Editing a minibinder against an Fe-S-containing protein

The target is an Fe-S-containing protein from Methanosarcinaceae: MIDNTVVIPVQTIDEKINTHFKVKTTTGEIAVMAYRLGDDIMVRSNVCPPCGSIGFSLDNDILICDRCRTTFDAGSGQGIQGACVDYPKESIPFTVSDGNIVMEMDIL

The starting binder has 88 residues: NKKKKKKKIKITKLIIEIDIDEGGKIIATLTLQVEDGNSTTYYSFEMNVNNNDEVEITVLNEEEPPEEVKEFAKENAEALKEFIKKLQ

Computed backbone of the complex, before any changes:
């Protein structure tokens, strides 16, 4: 039995690692990413709809689509340049509890 | 307190993937993106918690990953232990 709570250890984003969390079921798919900017933790949608991206890479304060190379501001999720610039990376609500990033998501 | 050797490889992305099939079977996969200066390689591991409450990882690549990549994967799978147990 799976509840709606997703837990990602904060340590997974140490050393400037962009952590992707994906859930695939027979009916759907959820894709999010988590990363640090300075002291801040960011959690955003990891989807780039126009190009069907499998995720994003983090380069300092720039998110780069792994497929189409469109760039986004990592702090705001707003598009900078590229084919998918009109699809900003939306924030996902989360809390930090006991060293974990905690999100409520419908993962069935 | 041990000094880590200066690595020529760098782990830049960690991908946690949960696949749930029609029967409710759950497979938890950890993939590490590893950059080695000029190239990028992905190493994938299936994660499980056994009956002794120990985290196990199984290499999914045809070729064995470098030892330090396997150690990194194990450390992160251990941190995910309670989440994996909720799925099982």
């Amino acid at each position: 039995m799976i509840d709606n709570t997703v837990v990602i250890p904060v340590q997974t984003i140490d050393e400037k690692i962009n952590t992707h969390f994906k859930v695939k079921t027979t009916t759907g798919e959820i894709a999010v990413m988590a990363y640090r900017l300075g002291d801040d933790i960011m959690v955003r949608s990891n989807v780039c709809p126009p190009c069907g991206s499998i995720g994003f890479s983090l380069d300092n304060d720039i998110l780069i689509c792994d497929r189409c190379r469109t760039t986004f501001d990592a702090g705001s999720g707003q598009g900078i340049q590229g084919a998918c610039v009109d699809y900003p990376k939306e924030s996902i609500p989360f809390t930090v509890s006991d060293g974990n990033i905690v999100m409520e998501m419908d993962i069935l | 307190n041990k000094k880590k050797k200066k690595k020529k490889i760098k782990i830049t992305k960690l991908i946690i993937e949960i696949d749930i099939d029609e029967g409710g079977k759950i497979i938890a996969t950890l993939t590490l993106q590893v950059e080695d200066g000029n190239s990028t390689t992905y190493y994938s591991f299936e994660m499980n918690v056994n009956n002794n409450d120990e985290v196990e990882i199984t290499v999914l690549n045809e070729e064995e990953p470098p030892e330090e990549v396997k150690e990194f994967a194990k450390e992160n799978a251990e941190a995910l232990k309670e989440f994996i147990k909720k799925l099982q």

The binder's first strand pairs with the target's N18 to K24 stretch through backbone hydrogen bonds, while its helix lies against target P9, Q11 and F21. All structures and outcomes here are computed predictions and may not reflect real binding.

Residues belong to the binder unless marked as the target's. Each variant is compared with the parent, the best design so far.

Could you tell me whether K13->T/F72->W tends to improve or spoil binding?

Prediction: It seems to do neither, and the parent stays. On the strand, T13 still touches target H20 but loses lysine's hydrogen bond to target S57 and salt bridge to target D66. Helix position 72 meets target I17 with either ring. The salt bridge appears dispensable here.

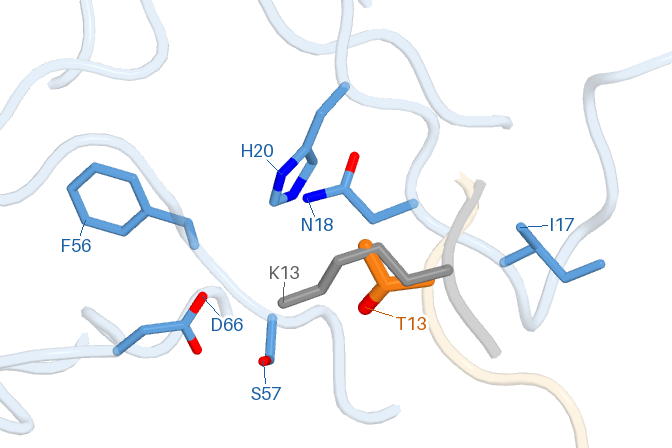
K13->T near target H20, S57 and D66, with the old side chain gray, the new one orange and target residues blue. Each close-up shows one of several predicted models, with close polar atoms joined by dashes; the discussion ignores those that don't recur across predictions.

Would D19->E/N76->E make this a better or a worse binder?

Prediction: Neither; it stays comparable and is not kept. On the helix, E76 turns a slight contact with target T12 into packing and a hydrogen bond, without evident benefit. Strand position 19 only grazes target K24 either way.

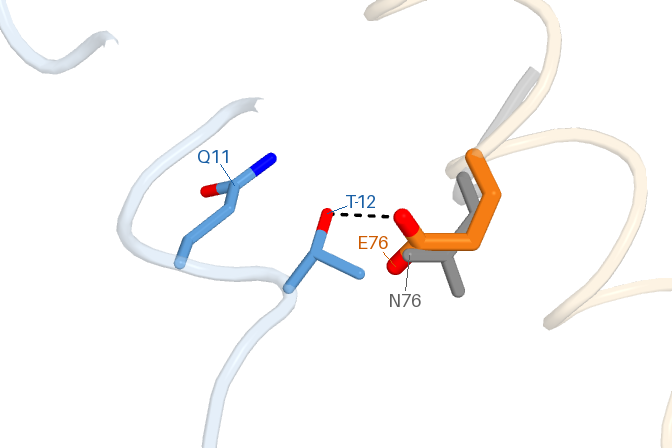
N76->E beside target Q11 and T12.

Is the E17->W/E22->S variant stronger or weaker than the parent?

Prediction: Weaker. On the strand, W17 gains packing against target K22, but the short serine in the loop nearly lets go of target T26, and L87 loses target I2. These losses may outweigh the gain.

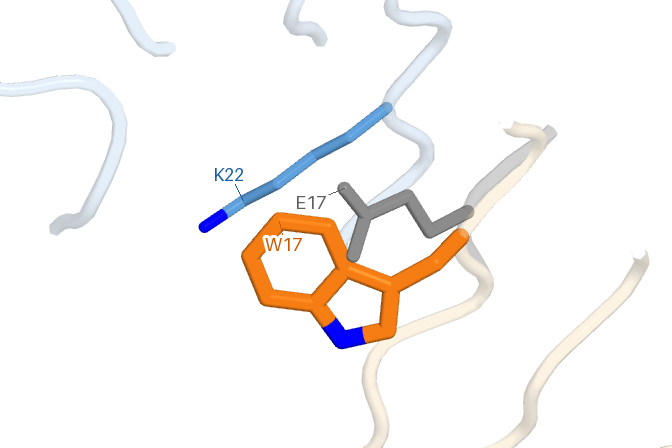
E17->W beside target K22.

Does I16->R/K86->E tend to improve or spoil binding?

Prediction: It spoils it badly, leaving no reliable bound arrangement. In the parent, strand residue I16 rests on target F21 and helix residue K86 forms a salt bridge with target D3. A charge in that hydrophobic contact and an acid facing an acid could each be responsible.

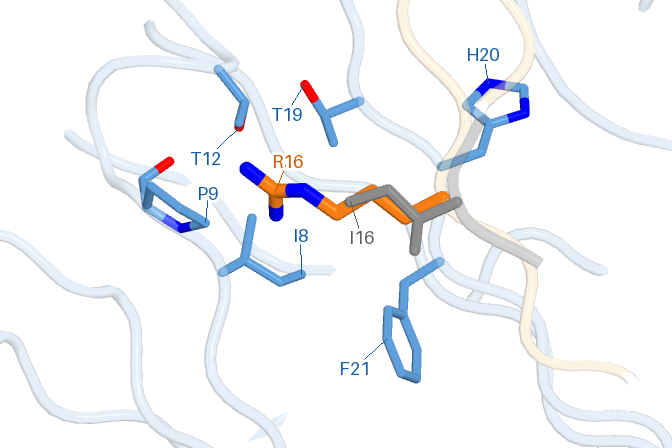
I16->R near target T19, H20 and F21, with the variant laid onto the parent's pose.

Could you assess whether K13->H/F83->H gives a better or a worse binder?

Prediction: A far worse one. H13 trades the salt bridge to target D66 for a hydrogen bond. On the helix, H83 still meets target F21 and adds target V7, while I15 loses target K22 and K86 its bond to the target T5 backbone. Polar histidine may suit the hydrophobic patch poorly, though neither edit is tested alone.

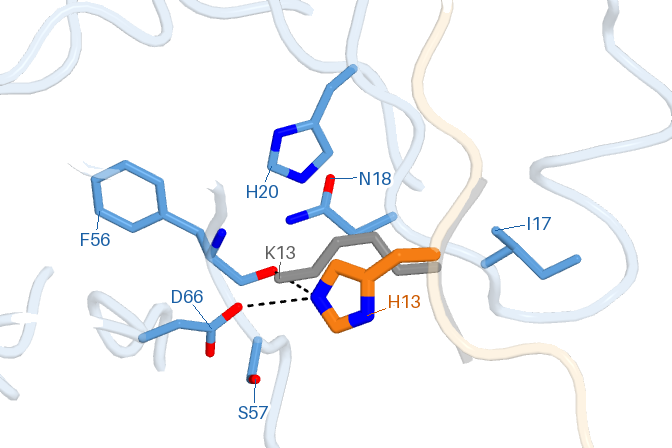
K13->H near target H20, F56 and D66.

Is F72->L/A79->W a stronger or weaker binder than the parent?

Prediction: Stronger, and both edits carry forward. Helix residue A79 touches target P9 and Q11, whereas W79 lies against target I8 and P9, and F83 now reaches target V23. L72 largely withdraws from target I17, and I15, I20 and L80 also shed contacts. The large ring plausibly compensates by covering hydrophobic surface.

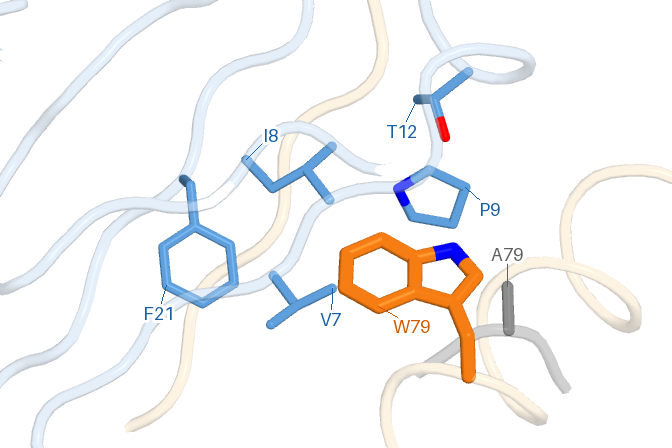
A79->W near target I8, P9 and F21, with the earlier binder laid onto the variant's pose.

Would you expect E22->I/L80->K/F83->L to improve or spoil binding?

Prediction: It spoils it severely, and the binder cannot be placed with confidence. In the parent, E22 touches target T26, L80 grazes target F21, and F83 sits against target V6, F21 and V23. Removing that ring and adding a nearby charge may undermine the helix's seating.

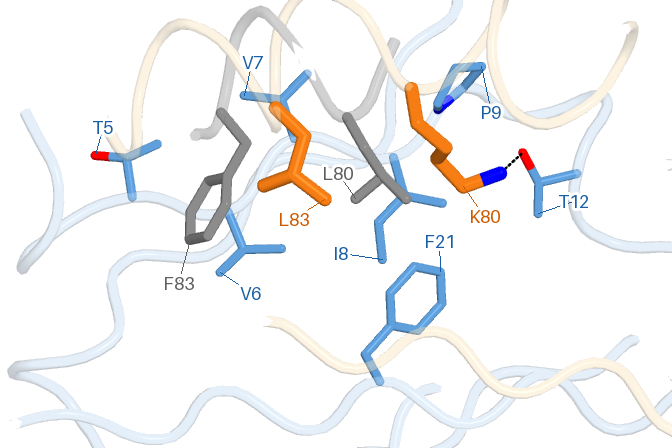
L80->K/F83->L near target V6, P9 and F21.

Does K13->R/I20->V turn this into a better or a worse binder?

Prediction: A better binder, which becomes the parent. R13 keeps the salt bridge to target D66 and the parent's bond to the target F56 backbone, giving up a hydrogen bond to target S57 but gaining packing on target F56. On the strand, V20 preserves isoleucine's contacts with target K24 and T25. Arginine's broad, flat tip may explain the gain, though valine could contribute.

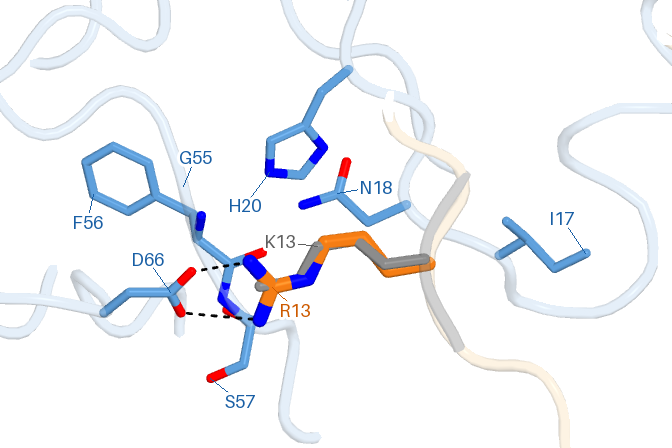
K13->R near target H20, F56 and D66.

Is the L14->K/W79->F variant stronger or weaker than the parent?

Prediction: Much weaker. K14 keeps leucine's strand pairing and adds a salt bridge to target D14, while the smaller ring at 79 shifts from target I8 and P9 to target Q11 and T12. Binder T12 loses its backbone bond to target N18, and I18 leaves target F21. The new contacts apparently cannot repay that disruption.

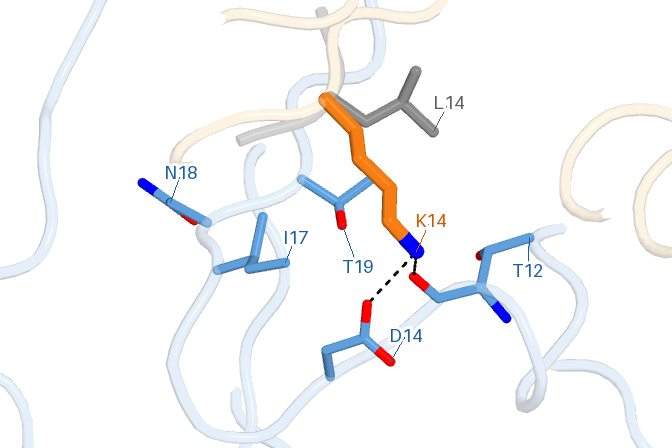
L14->K near target T12, D14 and T19.

May I ask whether D19->E/L87->P tends to improve or spoil binding?

Prediction: It tends to spoil it. Position 19 still only brushes target K24. P87 loses leucine's faint contacts with target V23 and I107, and K86 loses its bond to the target T5 backbone. Since an earlier variant tolerates E19, proline distorting the helix is the likelier cause.

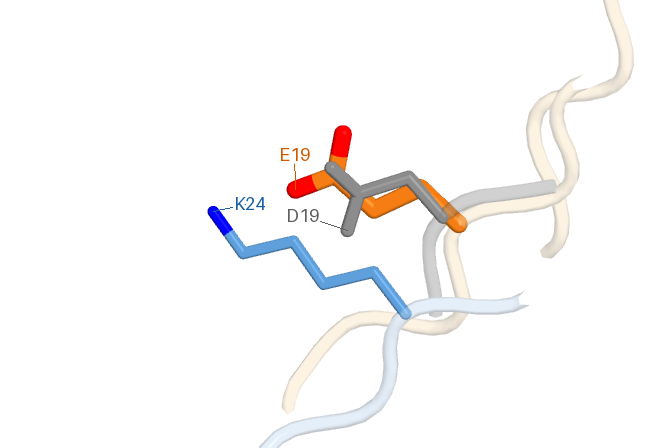
D19->E beside target K24.

Would you judge the binder better or worse with R13->H/I18->L?

Prediction: Far worse. H13 exchanges packing on target F56 for target S57 and loses the salt bridge to target D66, while K86 loses its bond to target T5. On the strand, L18 retains isoleucine's contacts, including target F21 and V23. The T13 variant tolerates losing the salt bridge, so side-chain shape at either position may also matter.

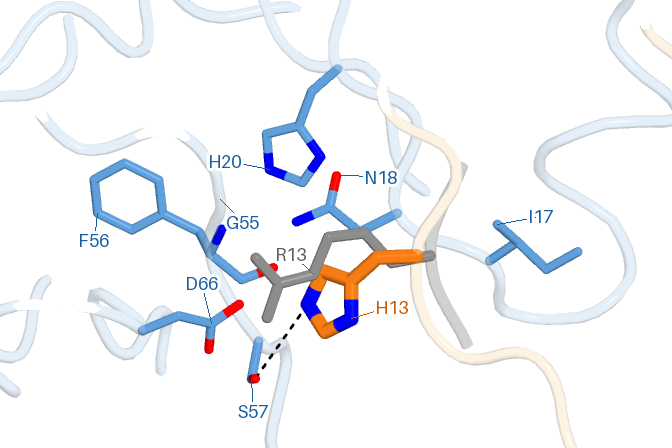
R13->H near target H20, F56, S57 and D66.

Is T12->N/I16->L/V20->M stronger or weaker than the parent?

Prediction: Much weaker. All three strand positions keep their backbone bonds, L16 still meets target F21, and M20 still meets target T25. The contacts do not explain the drop. One possibility is that the beta-branched residues being replaced hold the strand's shape better.

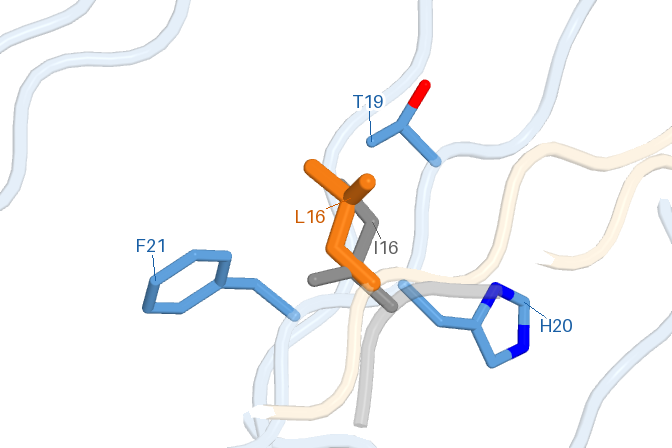
I16->L beside target T19, H20 and F21.

Is F83->R/L87->K likely to improve or spoil binding?

Prediction: It spoils it greatly. R83 touches target V7 instead of the target V6, F21 and V23 cluster. K87 reaches target M1 and D3, but K86 loses its bond to target T5. A charged side chain seems a poor substitute for phenylalanine on this hydrophobic patch.

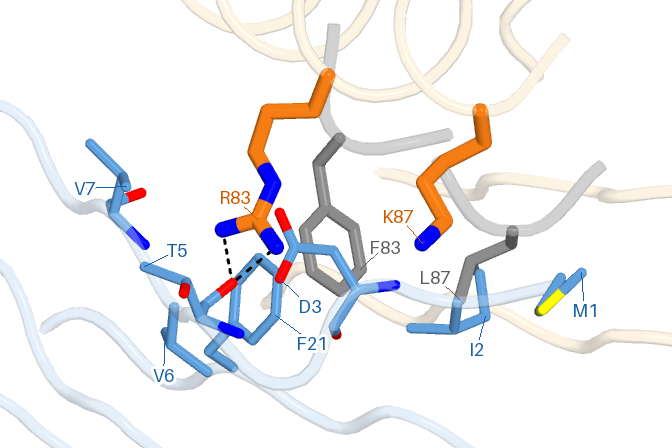
F83->R/L87->K near target M1, D3, V6, V7 and F21.

Could I trouble you to assess whether R13->K/W79->K/E82->K makes a better or a worse binder?

Prediction: A much worse binder. K79 keeps target P9 but swaps target I8 for target Q11, and F83 loses target V23. K13 retains the salt bridge but leaves target F56, and helix position 82 has no lasting contact either way. Lysine at 13 serves in earlier parents, so losing tryptophan's bulk probably contributes.

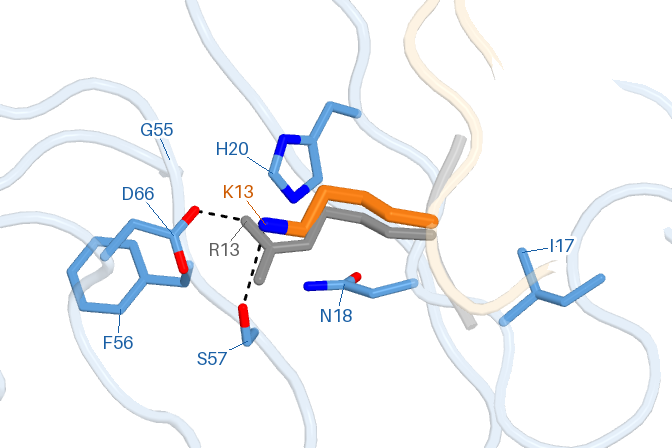
R13->K near target H20, F56, S57 and D66.

Is the I16->L/E17->L variant a stronger or weaker binder than the parent?

Prediction: Far weaker, with no dependable placement on the target. The parent's I16 pairs with target H20 and K22 and rests on target F21, while E17 only skims target K22. Both variants carrying L16 fare badly, which suggests, without isolating it, a preference for isoleucine's shape.

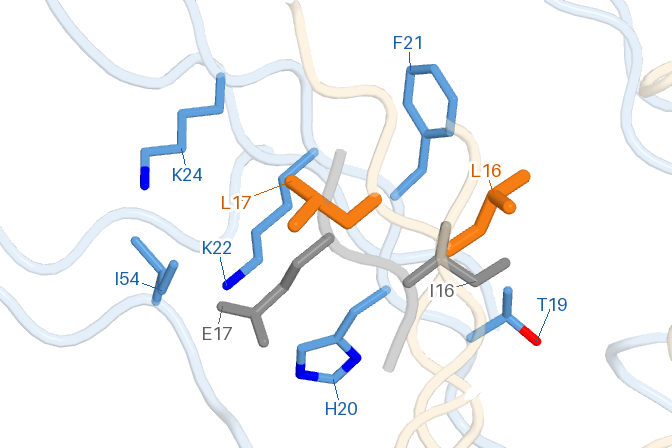
I16->L/E17->L near target H20, F21 and K22.

Could you let me know whether K3->H/I15->F/E22->W tends to improve or spoil binding?

Prediction: It tends to improve it, and all three edits are kept. F15 on the strand and W22 in the loop retain their predecessors' partners, target H20 and T26 respectively, perhaps covering them more fully with their rings. R13 gains packing on target S57, and W79 on target F21. Loop position 3 makes no stable contact before or after.

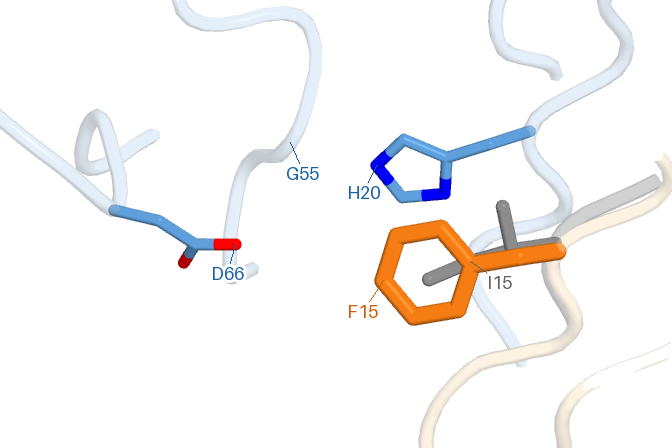
I15->F near target H20, G55 and D66.

The best design overall carries K3->H/K13->R/I15->F/I20->V/E22->W/F72->L/A79->W and is predicted to be far better than the start, with a confidently modelled interface: NKHKKKKKIKITRLFIEIDVDWGGKIIATLTLQVEDGNSTTYYSFEMNVNNNDEVEITVLNEEEPPEEVKELAKENAEWLKEFIKKLQ

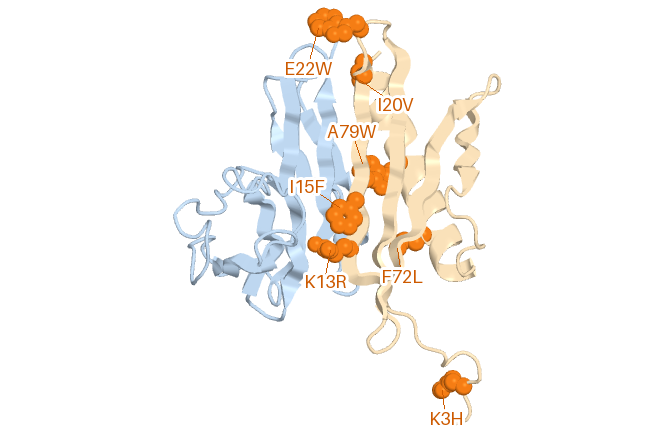
The final complex, with the target pale blue, the binder pale orange and side chains that differ from the start as orange spheres.

What does this target want from a binder?

The predictions favor a strand whose positions 12, 14, 16, 18 and 20 pair with the target backbone from N18 to K24, with beta-branched side chains at 12, 16, 18 and 20. They favor arginine at 13, against target H20, F56 and D66, and are compatible with aromatic rings at 15 and 22. On the helix, they favor W79 and F83 over the hydrophobic surface formed by target V6, I8, P9, F21 and V23, with K86 beside target D3.

They argue against charges at 14, 16, 79 and 83, leucine at 16, smaller replacements for W79 or F83, an acid at 86 and proline at 87. Because every variant combines edits, these preferences for single positions remain inferences.